Designing a nanobody against a DUF302 domain-containing protein

The nanobody covers a patch of the DUF302 domain-containing protein formed by two helices and neighbouring loop and strand residues. The patch is rich in alanine and other nonpolar side chains, accompanied by glutamates and arginines.

Target sequence: MSSSPVLQFRIDLPFAAAEEAVRAALAVEGFGILTEVNVAAVFKSRLGLDTPPQKLLGACNPDLAHASLEAEPSVGAFLPCGVALREGEAPGQTLVALQNPALLAGMFSTPGLETPSLDATTRLTRALSSIGSPV

Starting nanobody: QVQLQESGGGLVQAGGSLRLSCAASGSVSSIKLLGWYRQAPGKQRELVAVILDDRTGYADSVKGRFTISRDNAKNTVYLQMDSLRPEDTAVYYCNAISRLRRLSSYWGQGTQVTVSS

The predicted pose of the binder on its target:
Amino acid sequence: MSSSPVLQFRIDLPFAAAEEAVRAALAVEGFGILTEVNVAAVFKSRLGLDTPPQKLLGACNPDLAHASLEAEPSVGAFLPCGVALREGEAPGQTLVALQNPALLAGMFSTPGLETPSLDATTRLTRALSSIGSPV
Amino acid sequence: QVQLQESGGGLVQAGGSLRLSCAASGSVSSIKLLGWYRQAPGKQRELVAVILDDRTGYADSVKGRFTISRDNAKNTVYLQMDSLRPEDTAVYYCNAISRLRRLSSYWGQGTQVTVSS
């Protein structure tokens, strides 16, 4: 198991195209996007700051979410699975950070949470590996 | 380079069906993901369906009504659209995500689907 709280990937696509690819890759693994925050827009509107593109997505696989919440209702504080996209340092590059469900499950030590969390980690890793490289 | 050619759009009454086709040519062996997107007037382009190998994914709004499939012999991906509704009216685009040396995203020209009530 990874000990990192996040799983990180590099996608060699510009931000908008990378987001489209991420959404598609997650969809083939059964993850839909339930929530979205345009961070650059929020910083501009609330703080007057111009920042590079950054978006926070909440990804949900309903079967895994249901199993997790049945096992440990308080895990809902960490759902939906966080997927953070930001502009990379090189042109045409986007960075993606995924919540690490297996690590989070370990924090609860709840019987029944480990299996759906490992499954989520496997699917999220497979999705992002199909369009990017771990960093 | 990958080229994508869509066909099969048109006008159909609500409750009807259409089948969209997207023929891929060029460096087709490098394609990782194939999908259908749609864009209605005044809205952002949205994912409709995607296929990677034998795995498929769908937008919630089309689950149970639309089916994506692939014919590898013809390098063609299909979108079977059943039980069409007026809100399915949009330009439908084929997309391919290809990885040869670099990851690249390719789009077709789009095909109009209009569902009358």

All structures and outcomes here are computed, not measured, so real binding may differ. Numbering is sequential along each chain, with no antibody scheme.

At the start, binder framework residues Y37, R45 and W107 gather around target E20, while binder L47, V50 and L52 cover target A24 and V28. Each variant is compared with the current lead, initially this starting design.

Problem 1. Is predicted binding lost with S104Y and S105D? Solution. Yes, it declines, and neither change is kept. Both CDR3 serines only graze target L13. Y104 does likewise, while D105 rests against target A17, and binder R99 shifts its hydrogen bond from the backbone of target G132 to that of S130. A carboxylate beside nonpolar surface may be costly, but either change could be responsible.

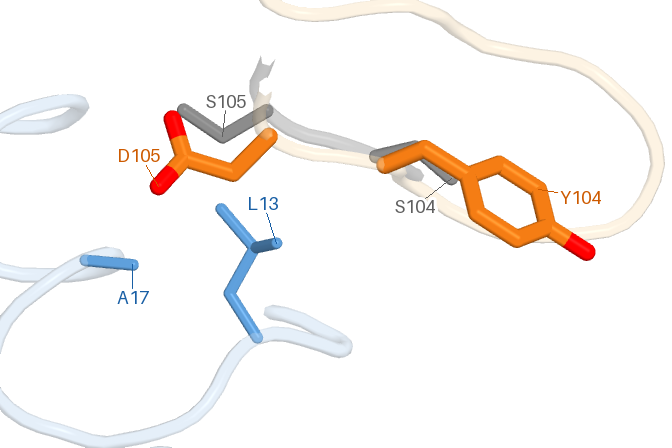
S104Y and S105D near target L13 and A17, with old side chains gray, new ones orange and target residues blue. Throughout, dashed lines are the polar contacts of just the one model drawn; the text follows the consensus of the predictions, so the two can differ.

Problem 2. Before L103P goes on the order sheet, is it expected to hurt binding? Solution. Yes, predicted binding suffers badly. In CDR3, L103 nestles against target L13 and I131, whereas the variant cannot be placed reliably. Proline probably sacrifices nonpolar reach and constrains the loop.

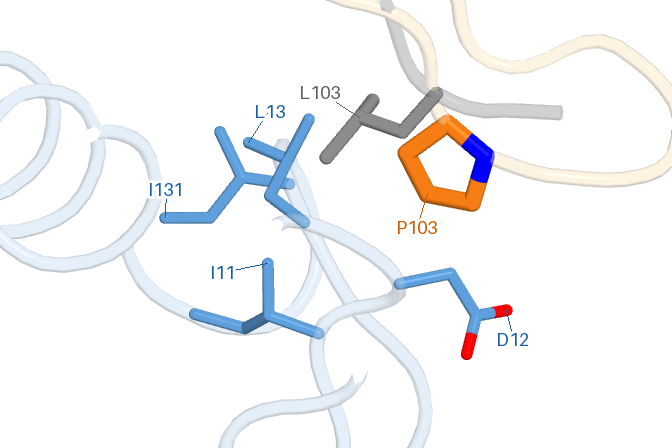
L103P beside target I11, D12, L13 and I131.

Problem 3. Assess whether the variant with L33F and R55Y is likely to gain or lose affinity. Solution. It is predicted to lose a great deal. L33 in CDR1 skims target V28, S130 and I131, and R55 in CDR2 forms a salt bridge with target E29. The variant has no convincing binding mode. Losing the bridge is a plausible cause, though this pair cannot separate it from the added bulk at position 33.

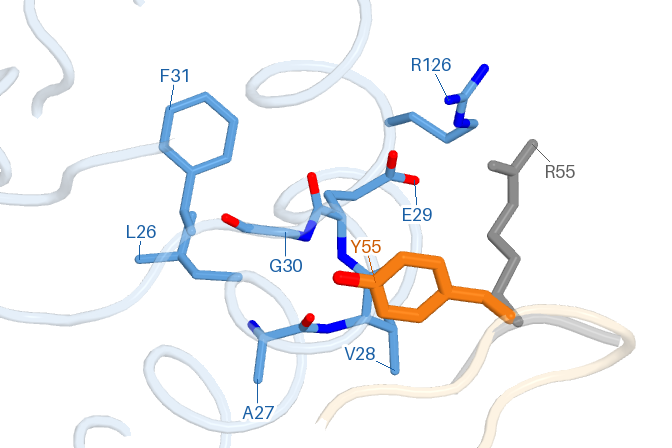
R55Y near target V28, E29 and R126, with the variant overlaid on the earlier design's pose.

Problem 4. Is modelled binding preserved with T56L and S105T? Solution. Preserved and improved, making this the current lead. Position 56 in CDR2 still only brushes target A27 and V28, and T105 lightly touches target A17 as well as L13. Elsewhere, binder K32 gains packing and a hydrogen bond to the backbone at target S130, and binder L52 reaches target A25. Binder V50 loses its packing against target V28, and binder R99 its bond to target G132. The benefit may be indirect, and neither change can claim it alone.

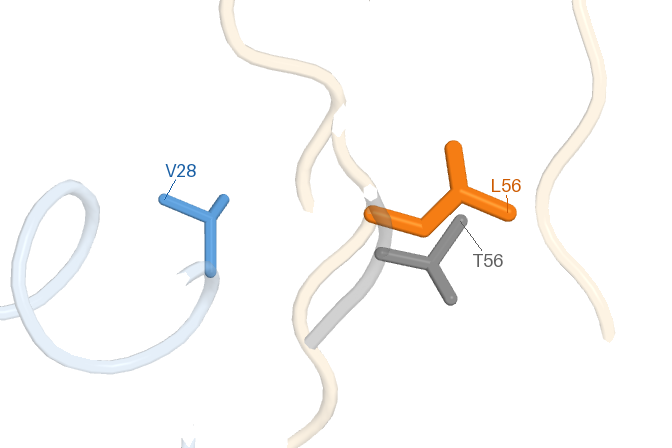
T56L beside target V28.

Problem 5. True or false: the L103Y variant is predicted to bind less tightly than the current lead. Solution. True, by a wide margin. Tyrosine meets target L13 and I131 just as leucine does, so the contacts do not explain the loss. A larger ring with a polar tip may fit this nonpolar spot poorly.

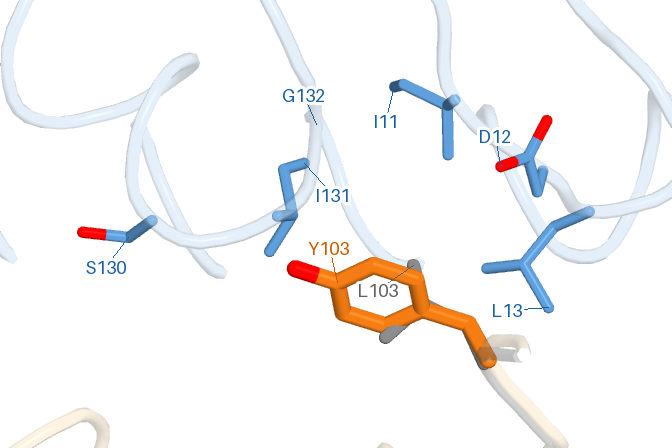
L103Y among target residues including L13, S130 and I131.

Problem 6. Would you expect G57F to help the binder engage the target? Solution. No, it is predicted to hinder engagement severely. G57 in CDR2 lies at the fringe of target A27 and V28, and no dependable complex emerges with phenylalanine. The loop may need glycine's small size or backbone freedom.

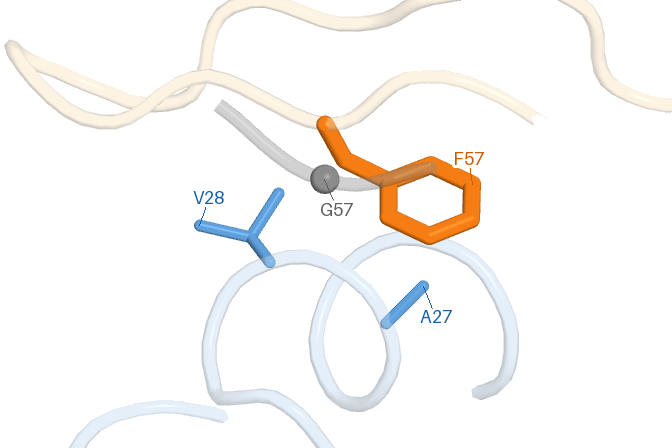
G57F beside target A27 and V28.

Problem 7. Is computed binding lost with S104P? Solution. Yes, it declines sharply. S104 has only glancing contact with target L13, yet the variant finds no reliable placement. With so little contact to lose, proline's restriction of the CDR3 backbone is the likelier cause.

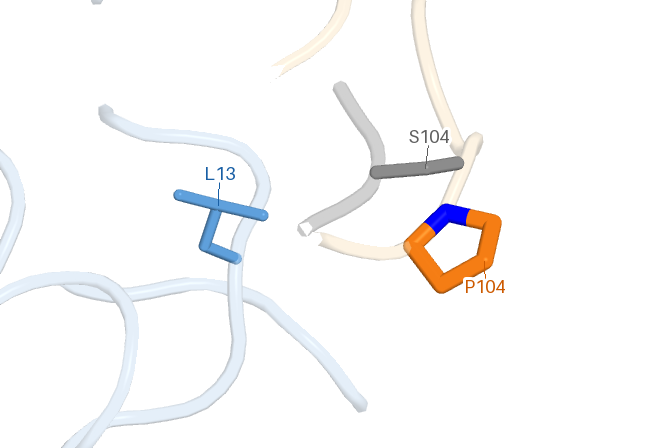
S104P near target L13, with the variant superimposed on the earlier design's pose.

Problem 8. Before ordering Y58F with S104E, should we expect binding to suffer? Solution. No, the pair is essentially neutral in the prediction, and the current lead stays. Either ring at CDR2 position 58 just grazes target A27, while E104 gives up serine's faint contact with target L13. Neither original hydroxyl appears essential.

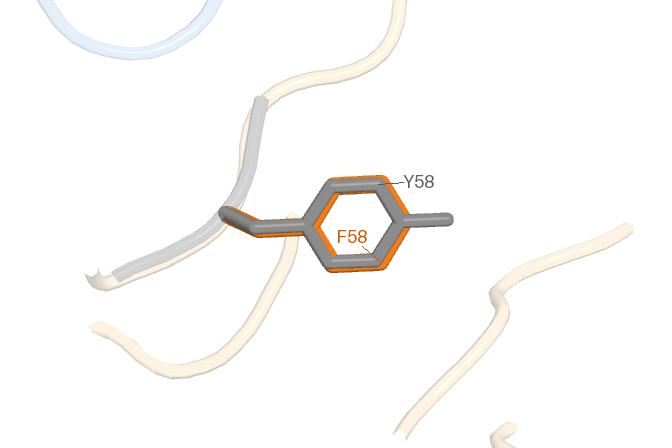
Y58F, with no target residue close enough to draw.

Problem 9. Assess whether L56M is likely to raise or lower affinity. Solution. Likely neither; predicted affinity holds, and L56 stays. Methionine skims target A27 and V28 as leucine does. Binder L33 and V50 gain packing against target A24 and V28, respectively. Binder Y37 and L52 lose theirs against target E20 and A25, and binder K32 loses its hydrogen bond to target S130. These shifts may cancel.

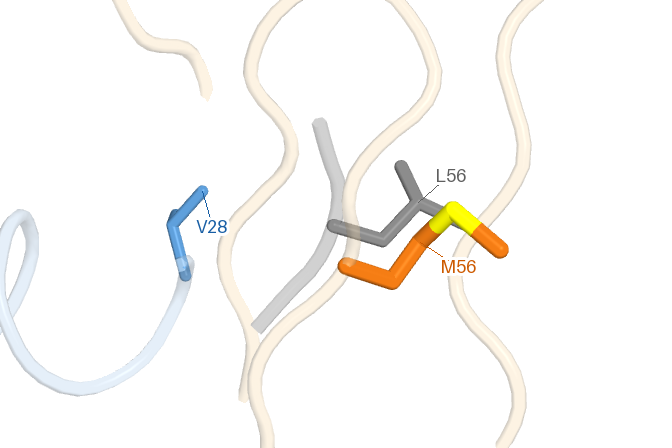
L56M beside target V28.

Problem 10. Is predicted binding preserved with L33F and G57N? Solution. No, it is greatly reduced. In the current lead, L33 lightly touches target A24, and G57 target A27 and V28. The variant yields no trustworthy complex. Both changes add bulk, and losing glycine may again be the trouble, but their effects are not separated.

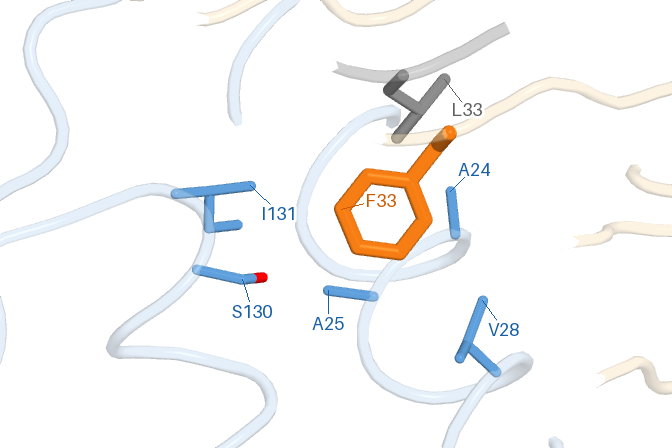
L33F near target A24, A25, V28, S130 and I131.

Problem 11. True or false: L52R with S98A weakens predicted binding. Solution. True. L52 in CDR2 lies against target A25, V28 and S130. Arginine loses A25 and adds a salt bridge to target E29 and a hydrogen bond to S130, but approaches the positive target R126. Binder K32 also loses its hold on S130. Repulsion and lost contacts may outweigh the gains. Position 98 in CDR3 makes no lasting target contact either way, though an indirect effect remains possible.

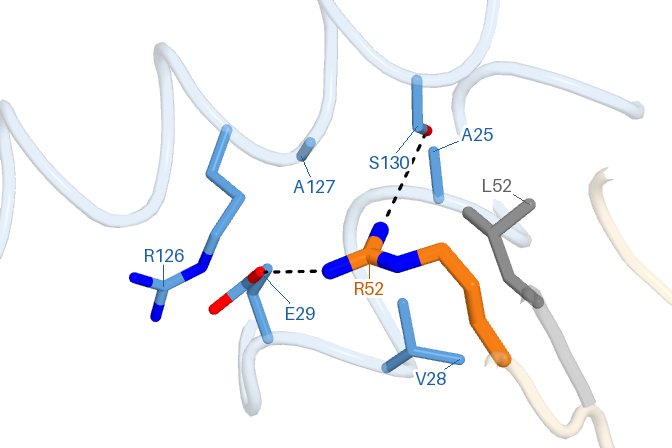
L52R among target residues including A25, V28, E29, R126 and S130.

Problem 12. Would you expect I97L to help engagement? Solution. Yes, it is predicted to help, and the variant becomes the current lead. In CDR3, I97 rests on target A21, whereas leucine meets target L13, against which binder T105 now also settles. Moving the side chain's branch outward seems to cover this nonpolar residue better.

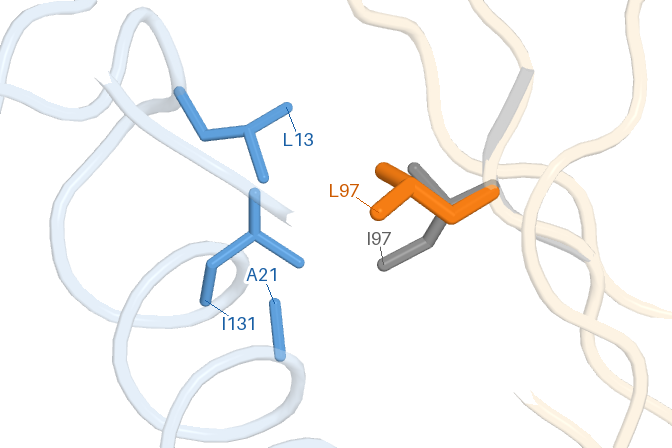
I97L near target L13, A21 and I131.

Problem 13. Is modelled binding lost with L103A? Solution. Yes, it declines. Alanine retains leucine's contact with target L13. Binder R99 takes over from K32 in bonding to the backbone of target S130, and leans on target I131. Alanine probably buries too little surface, although it costs less than proline or tyrosine.

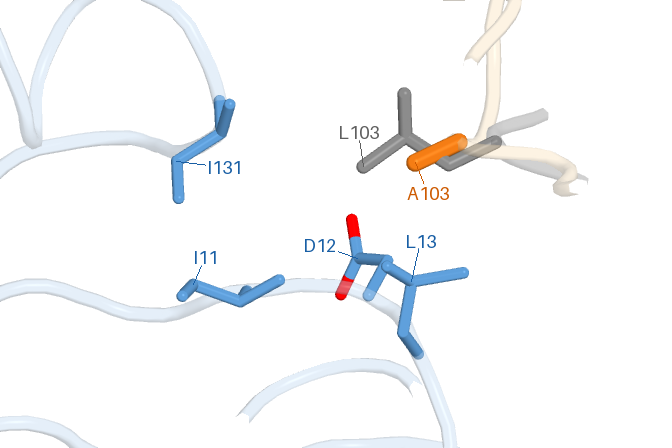
L103A beside target I11, D12, L13 and I131.

Problem 14. Before R55Y alone goes on the order sheet, is it expected to hurt binding? Solution. Yes, predicted binding suffers greatly. R55 bridges to target E29 and lies along target V28 and R126, despite the latter's like charge. With tyrosine, the binder's placement becomes uncertain, plausibly because the bridge is gone. This change could therefore account for the loss in variant 3 without L33F.

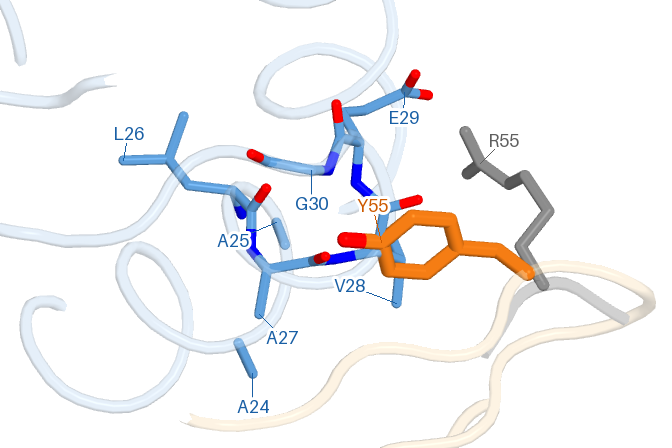
R55Y near target A27, V28 and E29, with the variant overlaid on the earlier design's pose.

Problem 15. Assess whether the L33M variant is likely to gain or lose affinity. Solution. It is predicted to gain, and becomes the current lead. L33 only brushes target A24, while methionine fits against both A21 and A24. Its flexible, unbranched chain may reach across these alanines where a rigid phenylalanine would crowd, though L33F is never tested alone.

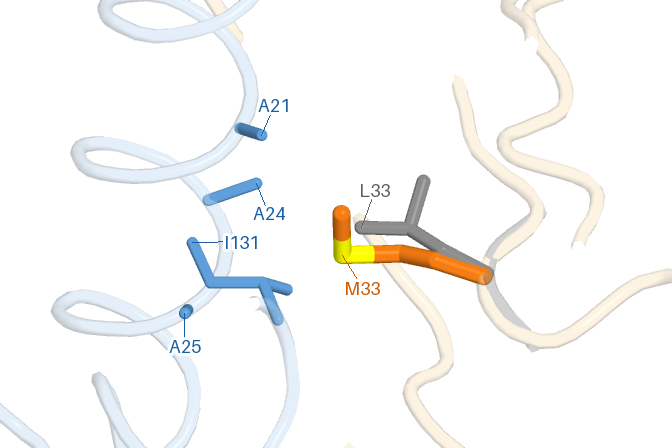
L33M near target A21, A24, A25 and I131.

The best design overall is variant 15, carrying L33M, T56L, I97L and S105T. It is predicted to bind far better than the start, with a confidently modelled interface.

Final nanobody: QVQLQESGGGLVQAGGSLRLSCAASGSVSSIKMLGWYRQAPGKQRELVAVILDDRLGYADSVKGRFTISRDNAKNTVYLQMDSLRPEDTAVYYCNALSRLRRLSTYWGQGTQVTVSS

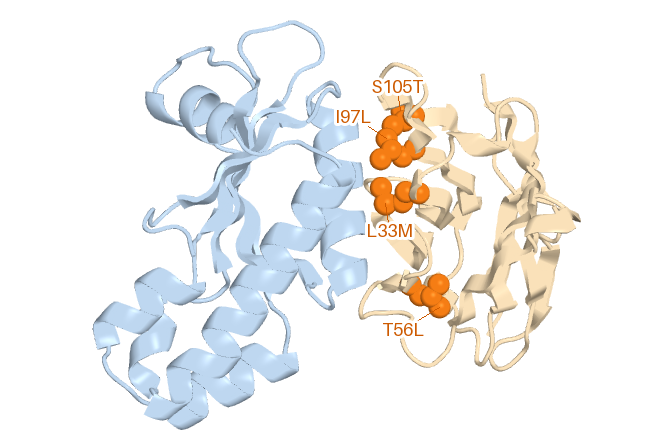
The whole final complex, with the target pale blue, the binder pale orange and the changed side chains as orange spheres.

For this target, the predictions favor medium-sized aliphatic side chains over the nonpolar surface. Binder M33 covers target A21 and A24, binder L52 covers target A25, V28 and S130, and binder L97 and L103, helped by T105, cover target L13. The favored design also pairs binder R55 with target E29 and retains the untested framework contacts at target E20, including a salt bridge from binder R45. Binder position 56 accepts leucine or methionine.

On the binder, the predictions favor keeping G57 and avoiding proline at 103 or 104, tyrosine at 55 or 103, and alanine at 103. F33, R52, Y104 and D105 are suspect only from paired changes. Extra contacts alone do not ensure better predicted binding, and the gains here come from modest changes in side-chain shape and nonpolar reach.